# An antibody Fv against N(4)-acetylcytidine amidohydrolase, edit by edit

We begin with an antibody Fv that sits with its heavy CDR3 loop reaching into a pocket of its target, N(4)-acetylcytidine amidohydrolase from Serratia proteamaculans. Every structure and outcome we discuss is a computer prediction, judged at the interface, and nothing is measured.

The target sequence: MSREITFFSRFEQDILAGRKTITIRDASESHFQPGEVLRVSRNEDNVFFCQIEVLSVTPVRLDGLTEQHARQENMSLGELKQVIKEIYPGLDELFVITFAKR

The starting design: VH: EVQLVQSGAEVKKPGASVKVSCKASGYTFKNYGMHWVRQAPGQGLEWIGGINLLDDDAKYRQKFQGRVTMTADTSTSTVYMELSSLRSEDTAVYYCARQMLTGAIDNLRYNLDVWGQGTLVTVSS VL: DVQVTQSPSSLSASVGDRVTITCRSSQSLLDLFGLNLLSWYLHKPGKAPQLLIYEASNRASGVPDRFSGSGSGTDFTLTISSLQPEDFATYYCMQSRILPLTFGQGTKVEIK

The two are predicted to dock like this:
């Protein structure tokens, strides 16, 4: 049985189109394995819309986030870093989960 | 100091509209979602909807769909809720509430950490 | 919609008493990461509601440690270990696992 992951519905089209291929999580939400296929649902209503395959789970420091990461979250790098500091105050290690739509 | 300050009480007739404002201060306004919750006399709390300010995405409870609009003005750090076609059962205190930043940036959780003082809207003929 | 039901609807207690309020959900509030998406709010007439507990067991900033939350899945508890005069209020649980956000009907805690 495939495990599940959710995203805000505003990312559904980006994921389906292959424009969004990463998600940035802390350690508690980064336990997936490369090769694992996940069922993807909308955060708001839990409606399934696709499957993704995990390609890698890579540790990154906050100051190691890039413009590419920010584009995939539909924000500037400055905004991304600011919001992540507010979500994870004092946290220095994040995980970039890279995936491909199936 | 994080604060949400709402506009004053309103008295409206059935069929009219009301627009309640919620002015935020003390934090980075556009990074946080904003929700509206009401309490009719003698009743509990009822969620109306919420707006994500990074992309102006709004979600409404089904019973209000078509009658409610939530908007934001980042230049004044103010969120608005407009409720149209008012009925007597819309008499309530309306609260704005800020969505706490918990979870992941593309999948935040809904916890309402700071609330406005409330705005009484009375609908009477 | 997910329904949440509180028990009791009201109670009378004295300062210093231990108070327990329960919340039951019509479906599991457990997410895929093991978090229970339930929060507790305190509300006094004429005042803004106040977040007490989020994600079932985390105290919000500034909330005294006499407030604690526990539970998992469908059954949750708010405990006030030693009731204080400022704690006489109505308490609400709210599920946030799926929209629409829904509140319990409230539990009014009154002075005996």
């Amino acid at each position: 049985m495939s495990r599940e992951i959710t995203f805000f519905s505003r990312f559904e089209q980006d994921i389906l189109a292959g424009r969004k291929t990463i998600t940035i999580r802390d350690a508690s939400e980064s336990h997936f394995q490369p090769g694992e296929v996940l069922r993807v649902s909308r955060n708001e209503d839990n409606v399934f819309f696709c499957q993704i395959e995990v390609l890698s789970v890579t540790p990154v420091r906050l100051d190691g986030l890039t413009e590419q990461h920010a584009r995939q979250e539909n924000m500037s790098l400055g905004e991304l870093k600011q919001v992540i500091k507010e979500i994870y105050p004092g946290l220095d290690e994040l995980f970039v989960i890279t995936f491909a739509k199936r | 100091e994080v604060q949400l300050v709402q506009s004053g009480a309103e008295v409206k007739k059935p069929g009219a509209s009301v627009k309640v404002s919620c002015k935020a201060s003390g934090y980075t306004f556009k990074n946080y979602g904003m929700h509206w919750v009401r309490q009719a006399p003698g009743q509990g709390l009822e969620w109306i909807g919420g707006i994500n300010l990074l992309d102006d995405d709004a979600k409404y409870r089904q019973k209000f769909q078509g009658r409610v609009t939530m908007t934001a003005d980042t230049s004044t750090s103010t969120v608005y809720m407009e409720l149209s076609s008012l009925r007597s059962e819309d008499t309530a205190v309306y609260y704005c509430a800020r969505q706490m930043l918990t979870g992941a940036i593309d999948n935040l959780r809904y916890n309402l950490d700071v609330w406005g003082q409330g705005t009484l809207v009375t609908v009477s003929s | 919609d997910v329904q949440v039901t509180q028990s009791p609807s009201s109670l009378s207690a004295s300062v210093g008493d231990r108070v327990t309020i329960t919340c039951r959900s019509s479906q599991s509030l457990l997410d895929l990461f093991g978090l229970n998406l339930l929060s507790w709010y305190l509300h006094k007439p004429g005042k803004a509601p106040q977040l007490l507990i989020y994600e079932a067991s985390n105290r919000a900033s500034g909330v005294p440690d006499r407030f604690s939350g526990s539970g998992s899945g469908t059954d949750f508890t708010l405990t006030i270990s030693s009731l204080q005069p400022e704690d006489f209020a109505t308490y609400y649980c709210m599920q946030s696992r799926i929209l629409p956000l829904t509140f319990g009907q409230g539990t009014k805690v009154e002075i005996k």

Numbering runs sequentially along each chain. Antibody residues are always labelled heavy or light, and all others belong to the target.

At the tip of CDR-H3, heavy D106 forms salt bridges with target K20 and R25, while heavy I105 rests against E73, M75, V83 and I87. Around them, CDR-H1 meets the helix bearing E79 and E86, and CDR-H2 lies by S9 and R10. The light chain touches E4, I5, E29 and the loop from E44 to N46. We compare each mutant with the reference, meaning the best design so far, which for now is the start.

## 1. Heavy I105->Y and heavy D106->L

With heavy I105->Y and heavy D106->L, predicted affinity falls sharply. The mutant has no reliable pose, so we reason from the old contacts. Leucine cannot replace the aspartate's salt bridges to K20 and R25, and tyrosine may crowd the space between M75 and I87. Either edit could be responsible, and neither is kept.

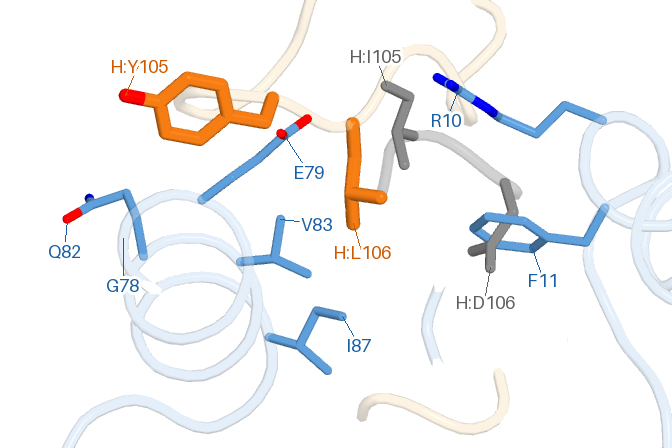
Heavy I105->Y and heavy D106->L, with the old binder overlaid on the new pose, show old side chains in gray, new ones in orange, and target residues including R10, F11, V83 and I87 in blue. Throughout, dashed lines are the polar contacts of just the one model drawn; the description keeps to bonds found in a majority of the models.

## 2. Heavy D106->Q and light R97->Y

The mutant combining heavy D106->Q with light R97->Y in CDR-L3 ranks far worse. Its placement on the target is uncertain. Glutamine is polar, but longer than aspartate and uncharged, so it probably suits K20 and R25 poorly. The light edit also replaces an arginine that hydrogen-bonds to N46, and we cannot separate the effects.

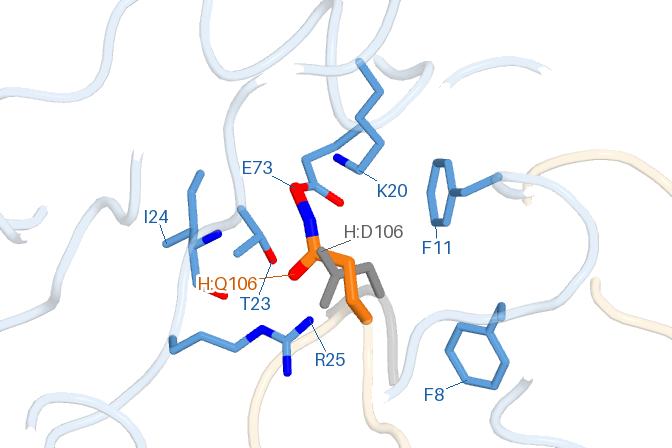
Heavy D106->Q is shown with target F8, K20, T23, R25 and E73.

## 3. Heavy N52->L and heavy N107->S

Together, heavy N52->L and heavy N107->S are expected to enhance affinity. In CDR-H2, the asparagine only grazes R10, whereas leucine settles against the ring of F8. In CDR-H3, serine preserves the hydrogen bonds to T6 and N43 and adds one to the T6 backbone. Both the hydrophobic contact and the compact polar fit plausibly help. This mutant becomes the reference.

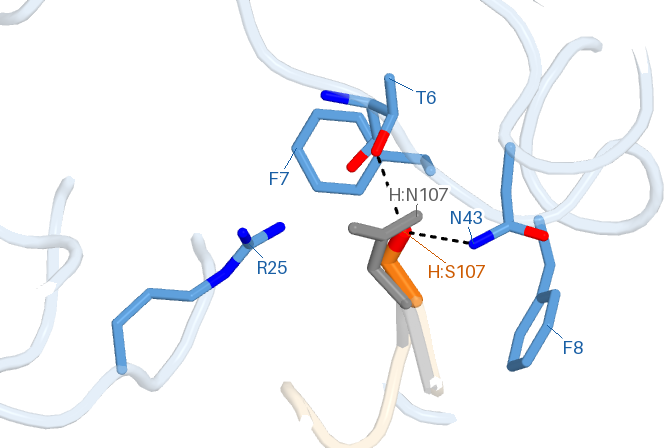
Heavy N107->S appears beside target T6, F7, F8 and N43.

## 4. Heavy S107->L and heavy Y110->N

Predicted affinity decreases greatly with heavy S107->L and heavy Y110->N, both in CDR-H3. No dependable pose emerges. In the reference, both side chains hydrogen-bond to N43, and the serine also holds T6. Leucine has no hydroxyl to offer, and asparagine may be too short to reach where tyrosine does.

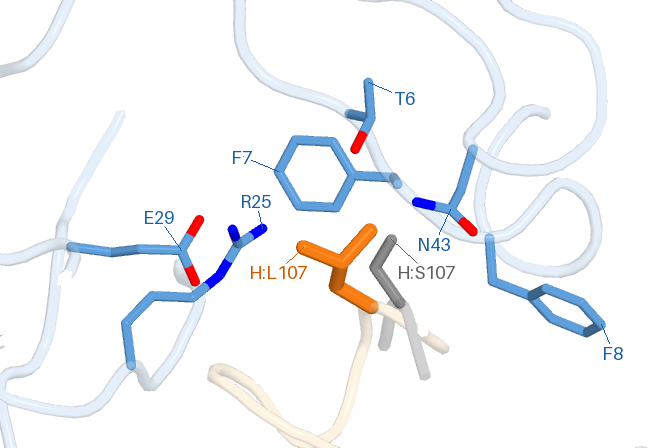
Heavy S107->L is drawn with target T6, F7, R25 and N43.

## 5. Heavy I105->V and light R97->Y

Heavy I105->V with light R97->Y leaves predicted affinity about the same. Valine stays on the largely hydrophobic patch, giving up V83 but touching L80 and I84. The tyrosine merely brushes N43 and N46, without the arginine's hydrogen bond. Small gains and losses may cancel, and we keep the reference from mutant 3.

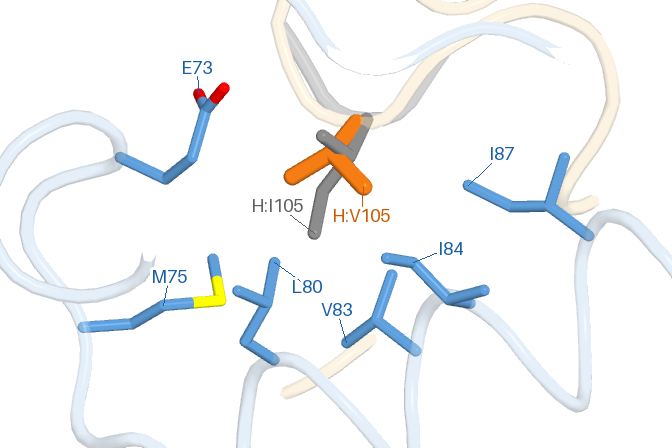
Heavy I105->V sits among target E73, M75, L80, V83, I84 and I87.

## 6. Heavy K30->R and heavy S107->Y

With heavy K30->R and heavy S107->Y, the design ranks far worse. In CDR-H1, arginine maintains the salt bridge to E79. The tyrosine reaches R25 and E29 but forfeits the serine's hydrogen bonds to T6 and N43. Elsewhere, heavy Y32 lets go of E86. The contacts suggest that a large ring at heavy 107 disturbs the fit, though that edit is not tested alone.

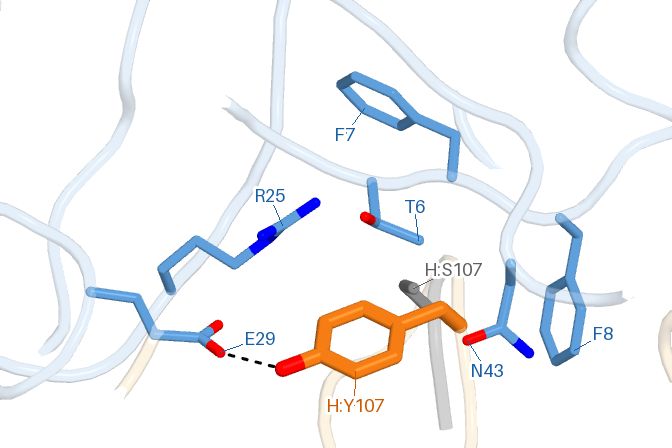
Heavy S107->Y is shown with target T6, F7, R25, E29 and N43.

## 7. Heavy D57->N and heavy D106->S

Pairing heavy D57->N with heavy D106->S is expected to reduce affinity severely. The prediction cannot place this mutant with any certainty. Neutralizing heavy D57 in CDR-H2 should ease its repulsion with E44, but any such benefit is probably overwhelmed by losing the charge that faces K20 and R25.

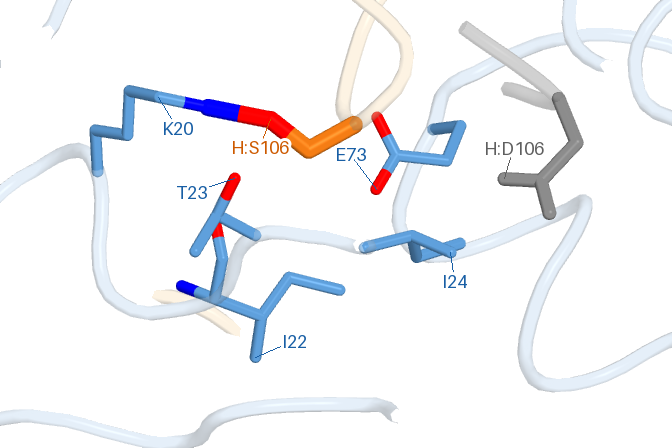
Heavy D106->S, with the old binder overlaid on the new pose, appears near target K20, T23 and E73.

## 8. Heavy N31->F and light R97->Y

With heavy N31->F and light R97->Y, predicted affinity rises. The CDR-H1 asparagine touches V83 and hydrogen-bonds to E86, while phenylalanine lies along the helix across E79, Q82, V83 and E86. Notice that even polar side chains have carbon stems on which a ring can rest. The light tyrosine retains the hydrogen bond to N46, so the broader helix contact is the likelier explanation, although the pair does not prove it. Both edits enter the reference.

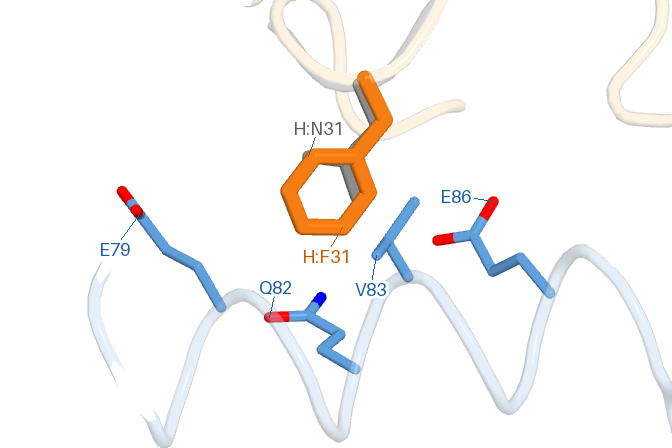
Heavy N31->F faces target E79, Q82, V83 and E86.

## 9. Heavy Y32->N and heavy D106->G

Heavy Y32->N with heavy D106->G ranks far worse. There is no trustworthy pose to inspect. Glycine removes the entire side chain that engages K20, T23 and R25, and may loosen the loop as well. Shortening heavy Y32 in CDR-H1 also puts its hydrogen bond to E86 at risk.

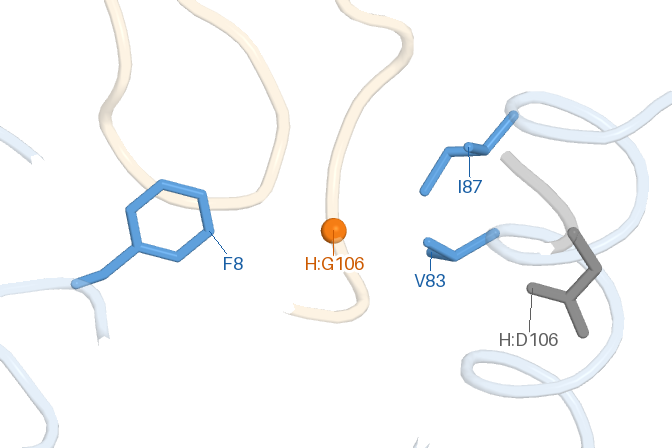
Heavy D106->G, with the old binder overlaid on the new pose, is drawn with target F8, V83 and I87.

## 10. Heavy Y32->K and light F33->K

Predicted affinity decreases with heavy Y32->K and light F33->K. Each lysine finds a salt bridge, the heavy one with E86 and the light one, in CDR-L1, with E29. But the aromatic contact with target F32 disappears, and heavy R109 loses its own bridge to E29. Surface salt bridges compete with water, and these apparently do not repay what is lost.

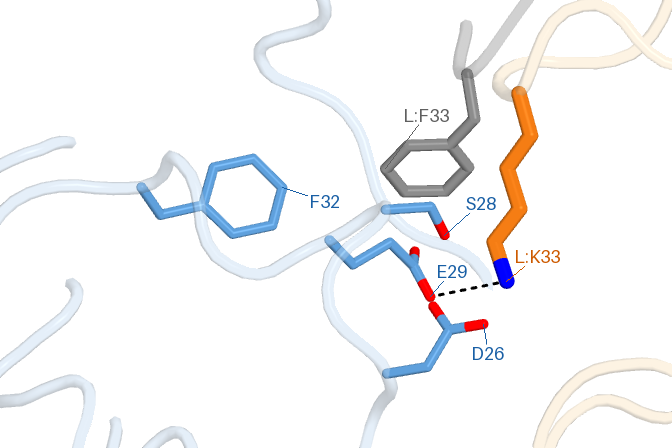
Light F33->K is shown beside target D26, S28, E29 and F32.

## 11. Heavy K30->T and heavy F31->Y

The neighbouring CDR-H1 edits heavy K30->T and heavy F31->Y are expected to reduce affinity greatly. How this mutant sits is unclear. Threonine cannot form the lysine's salt bridge with E79, and tyrosine adds a hydroxyl that may fit awkwardly against the helix. The old contacts do not fully explain so large a drop.

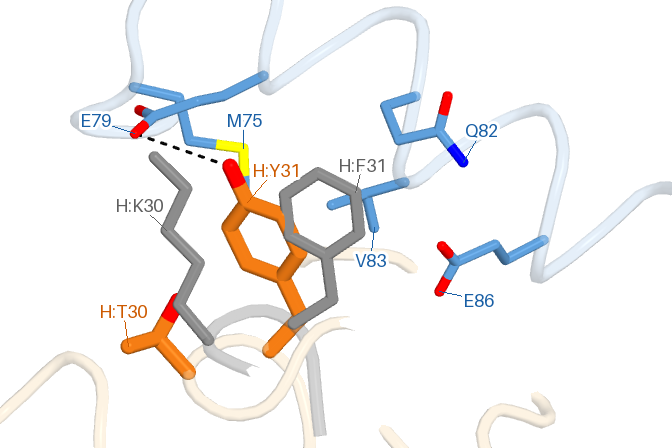
Heavy K30->T and heavy F31->Y appear with target M75, E79, Q82, V83 and E86.

## 12. Heavy A104->S and light F33->Y

With heavy A104->S in CDR-H3 and light F33->Y, the mutant ranks worse. Both added hydroxyls find partners: serine bonds to R25, and tyrosine to E29 and the T6 backbone. Yet the ring leaves target F32, and heavy D106 loses its salt bridge with R25. The new hydrogen bonds seem to come at the expense of more useful contacts.

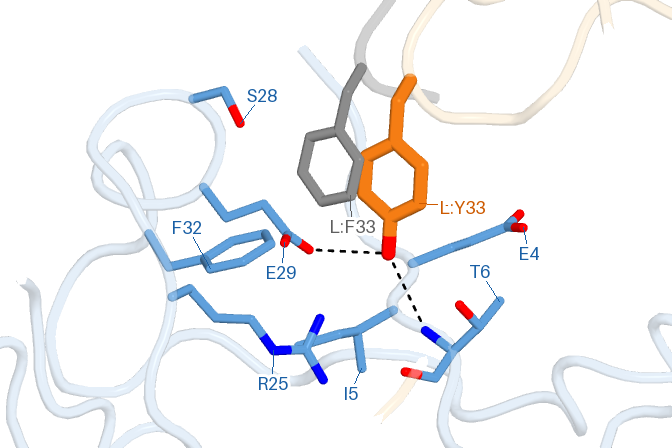
Light F33->Y is drawn with target T6, R25, E29 and F32.

## 13. Heavy I105->D and light F33->R

Predicted affinity falls steeply with heavy I105->D and light F33->R. The pose shifts, and the new aspartate takes up the very contacts that heavy D106 makes in the reference, leaving M75, V83 and I87 behind. The light arginine meets E4 and T6 instead of E29 and F32, and heavy L52 comes off F8. One reading is that the pocket captures the new carboxylate and pulls the loop out of register.

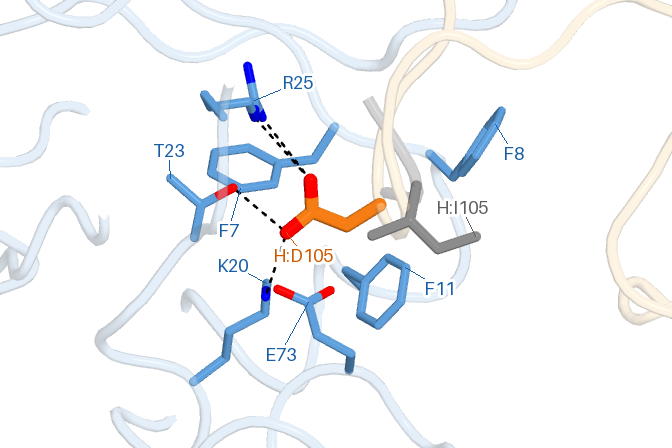
Heavy I105->D sits among target F7, F8, K20, T23, R25 and E73.

## 14. Heavy D55->F and light L32->S

With heavy D55->F and light L32->S, predicted affinity increases. In CDR-H2, phenylalanine gives up the salt bridge with R10 but nestles among F8, R10, F11, N74 and M75. In CDR-L1, serine loses the leucine's contact with I5 and gains a hydrogen bond to the E4 backbone. Covering the aromatic patch and bonding to the strand may both contribute, and both edits join the reference.

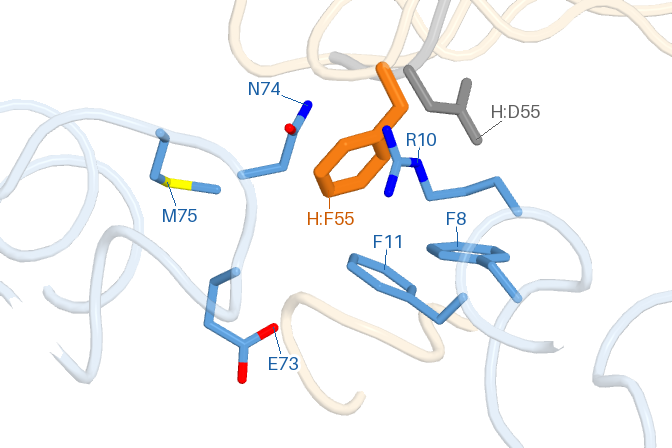
Heavy D55->F is shown with target F8, R10, F11, N74 and M75.

## What this target wants

Mutant 14 is the best of the series and ranks far better than the start, with a confidently predicted interface. It carries heavy N31->F, heavy N52->L, heavy D55->F, heavy N107->S, light L32->S and light R97->Y.

Its sequence: VH: EVQLVQSGAEVKKPGASVKVSCKASGYTFKFYGMHWVRQAPGQGLEWIGGILLLFDDAKYRQKFQGRVTMTADTSTSTVYMELSSLRSEDTAVYYCARQMLTGAIDSLRYNLDVWGQGTLVTVSS VL: DVQVTQSPSSLSASVGDRVTITCRSSQSLLDSFGLNLLSWYLHKPGKAPQLLIYEASNRASGVPDRFSGSGSGTDFTLTISSLQPEDFATYYCMQSYILPLTFGQGTKVEIK

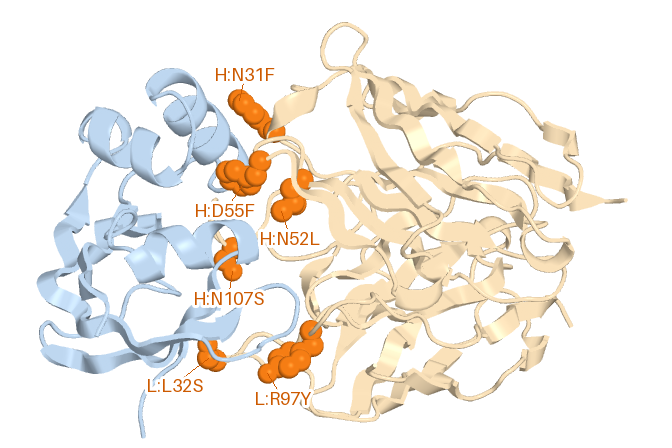
The whole final complex shows the target in pale blue and the binder in pale orange, with side chains that differ from the start as orange spheres.

The edits come in pairs, so preferences at single positions remain inferences. At the centre, the predictions favor aspartate at heavy 106, facing K20, T23 and R25, and every mutant replacing it ranks far worse. Beside it, they favor a branched hydrophobic residue at heavy 105, either isoleucine or valine, and a small hydrogen-bonding residue at heavy 107 for T6 and N43.

Around that core, they favor hydrophobic coverage: leucine at heavy 52 and phenylalanine at heavy 55 by F8, phenylalanine at heavy 31 along the helix, and phenylalanine at light 33 against target F32. The best design also keeps the polar links from heavy K30 to E79, heavy Y32 to E86 and heavy Y110 to N43.

The predictions argue against bulk at heavy 107, against a charge or a large ring at heavy 105, and against new salt bridges or hydrogen bonds that displace existing packing and charge pairs.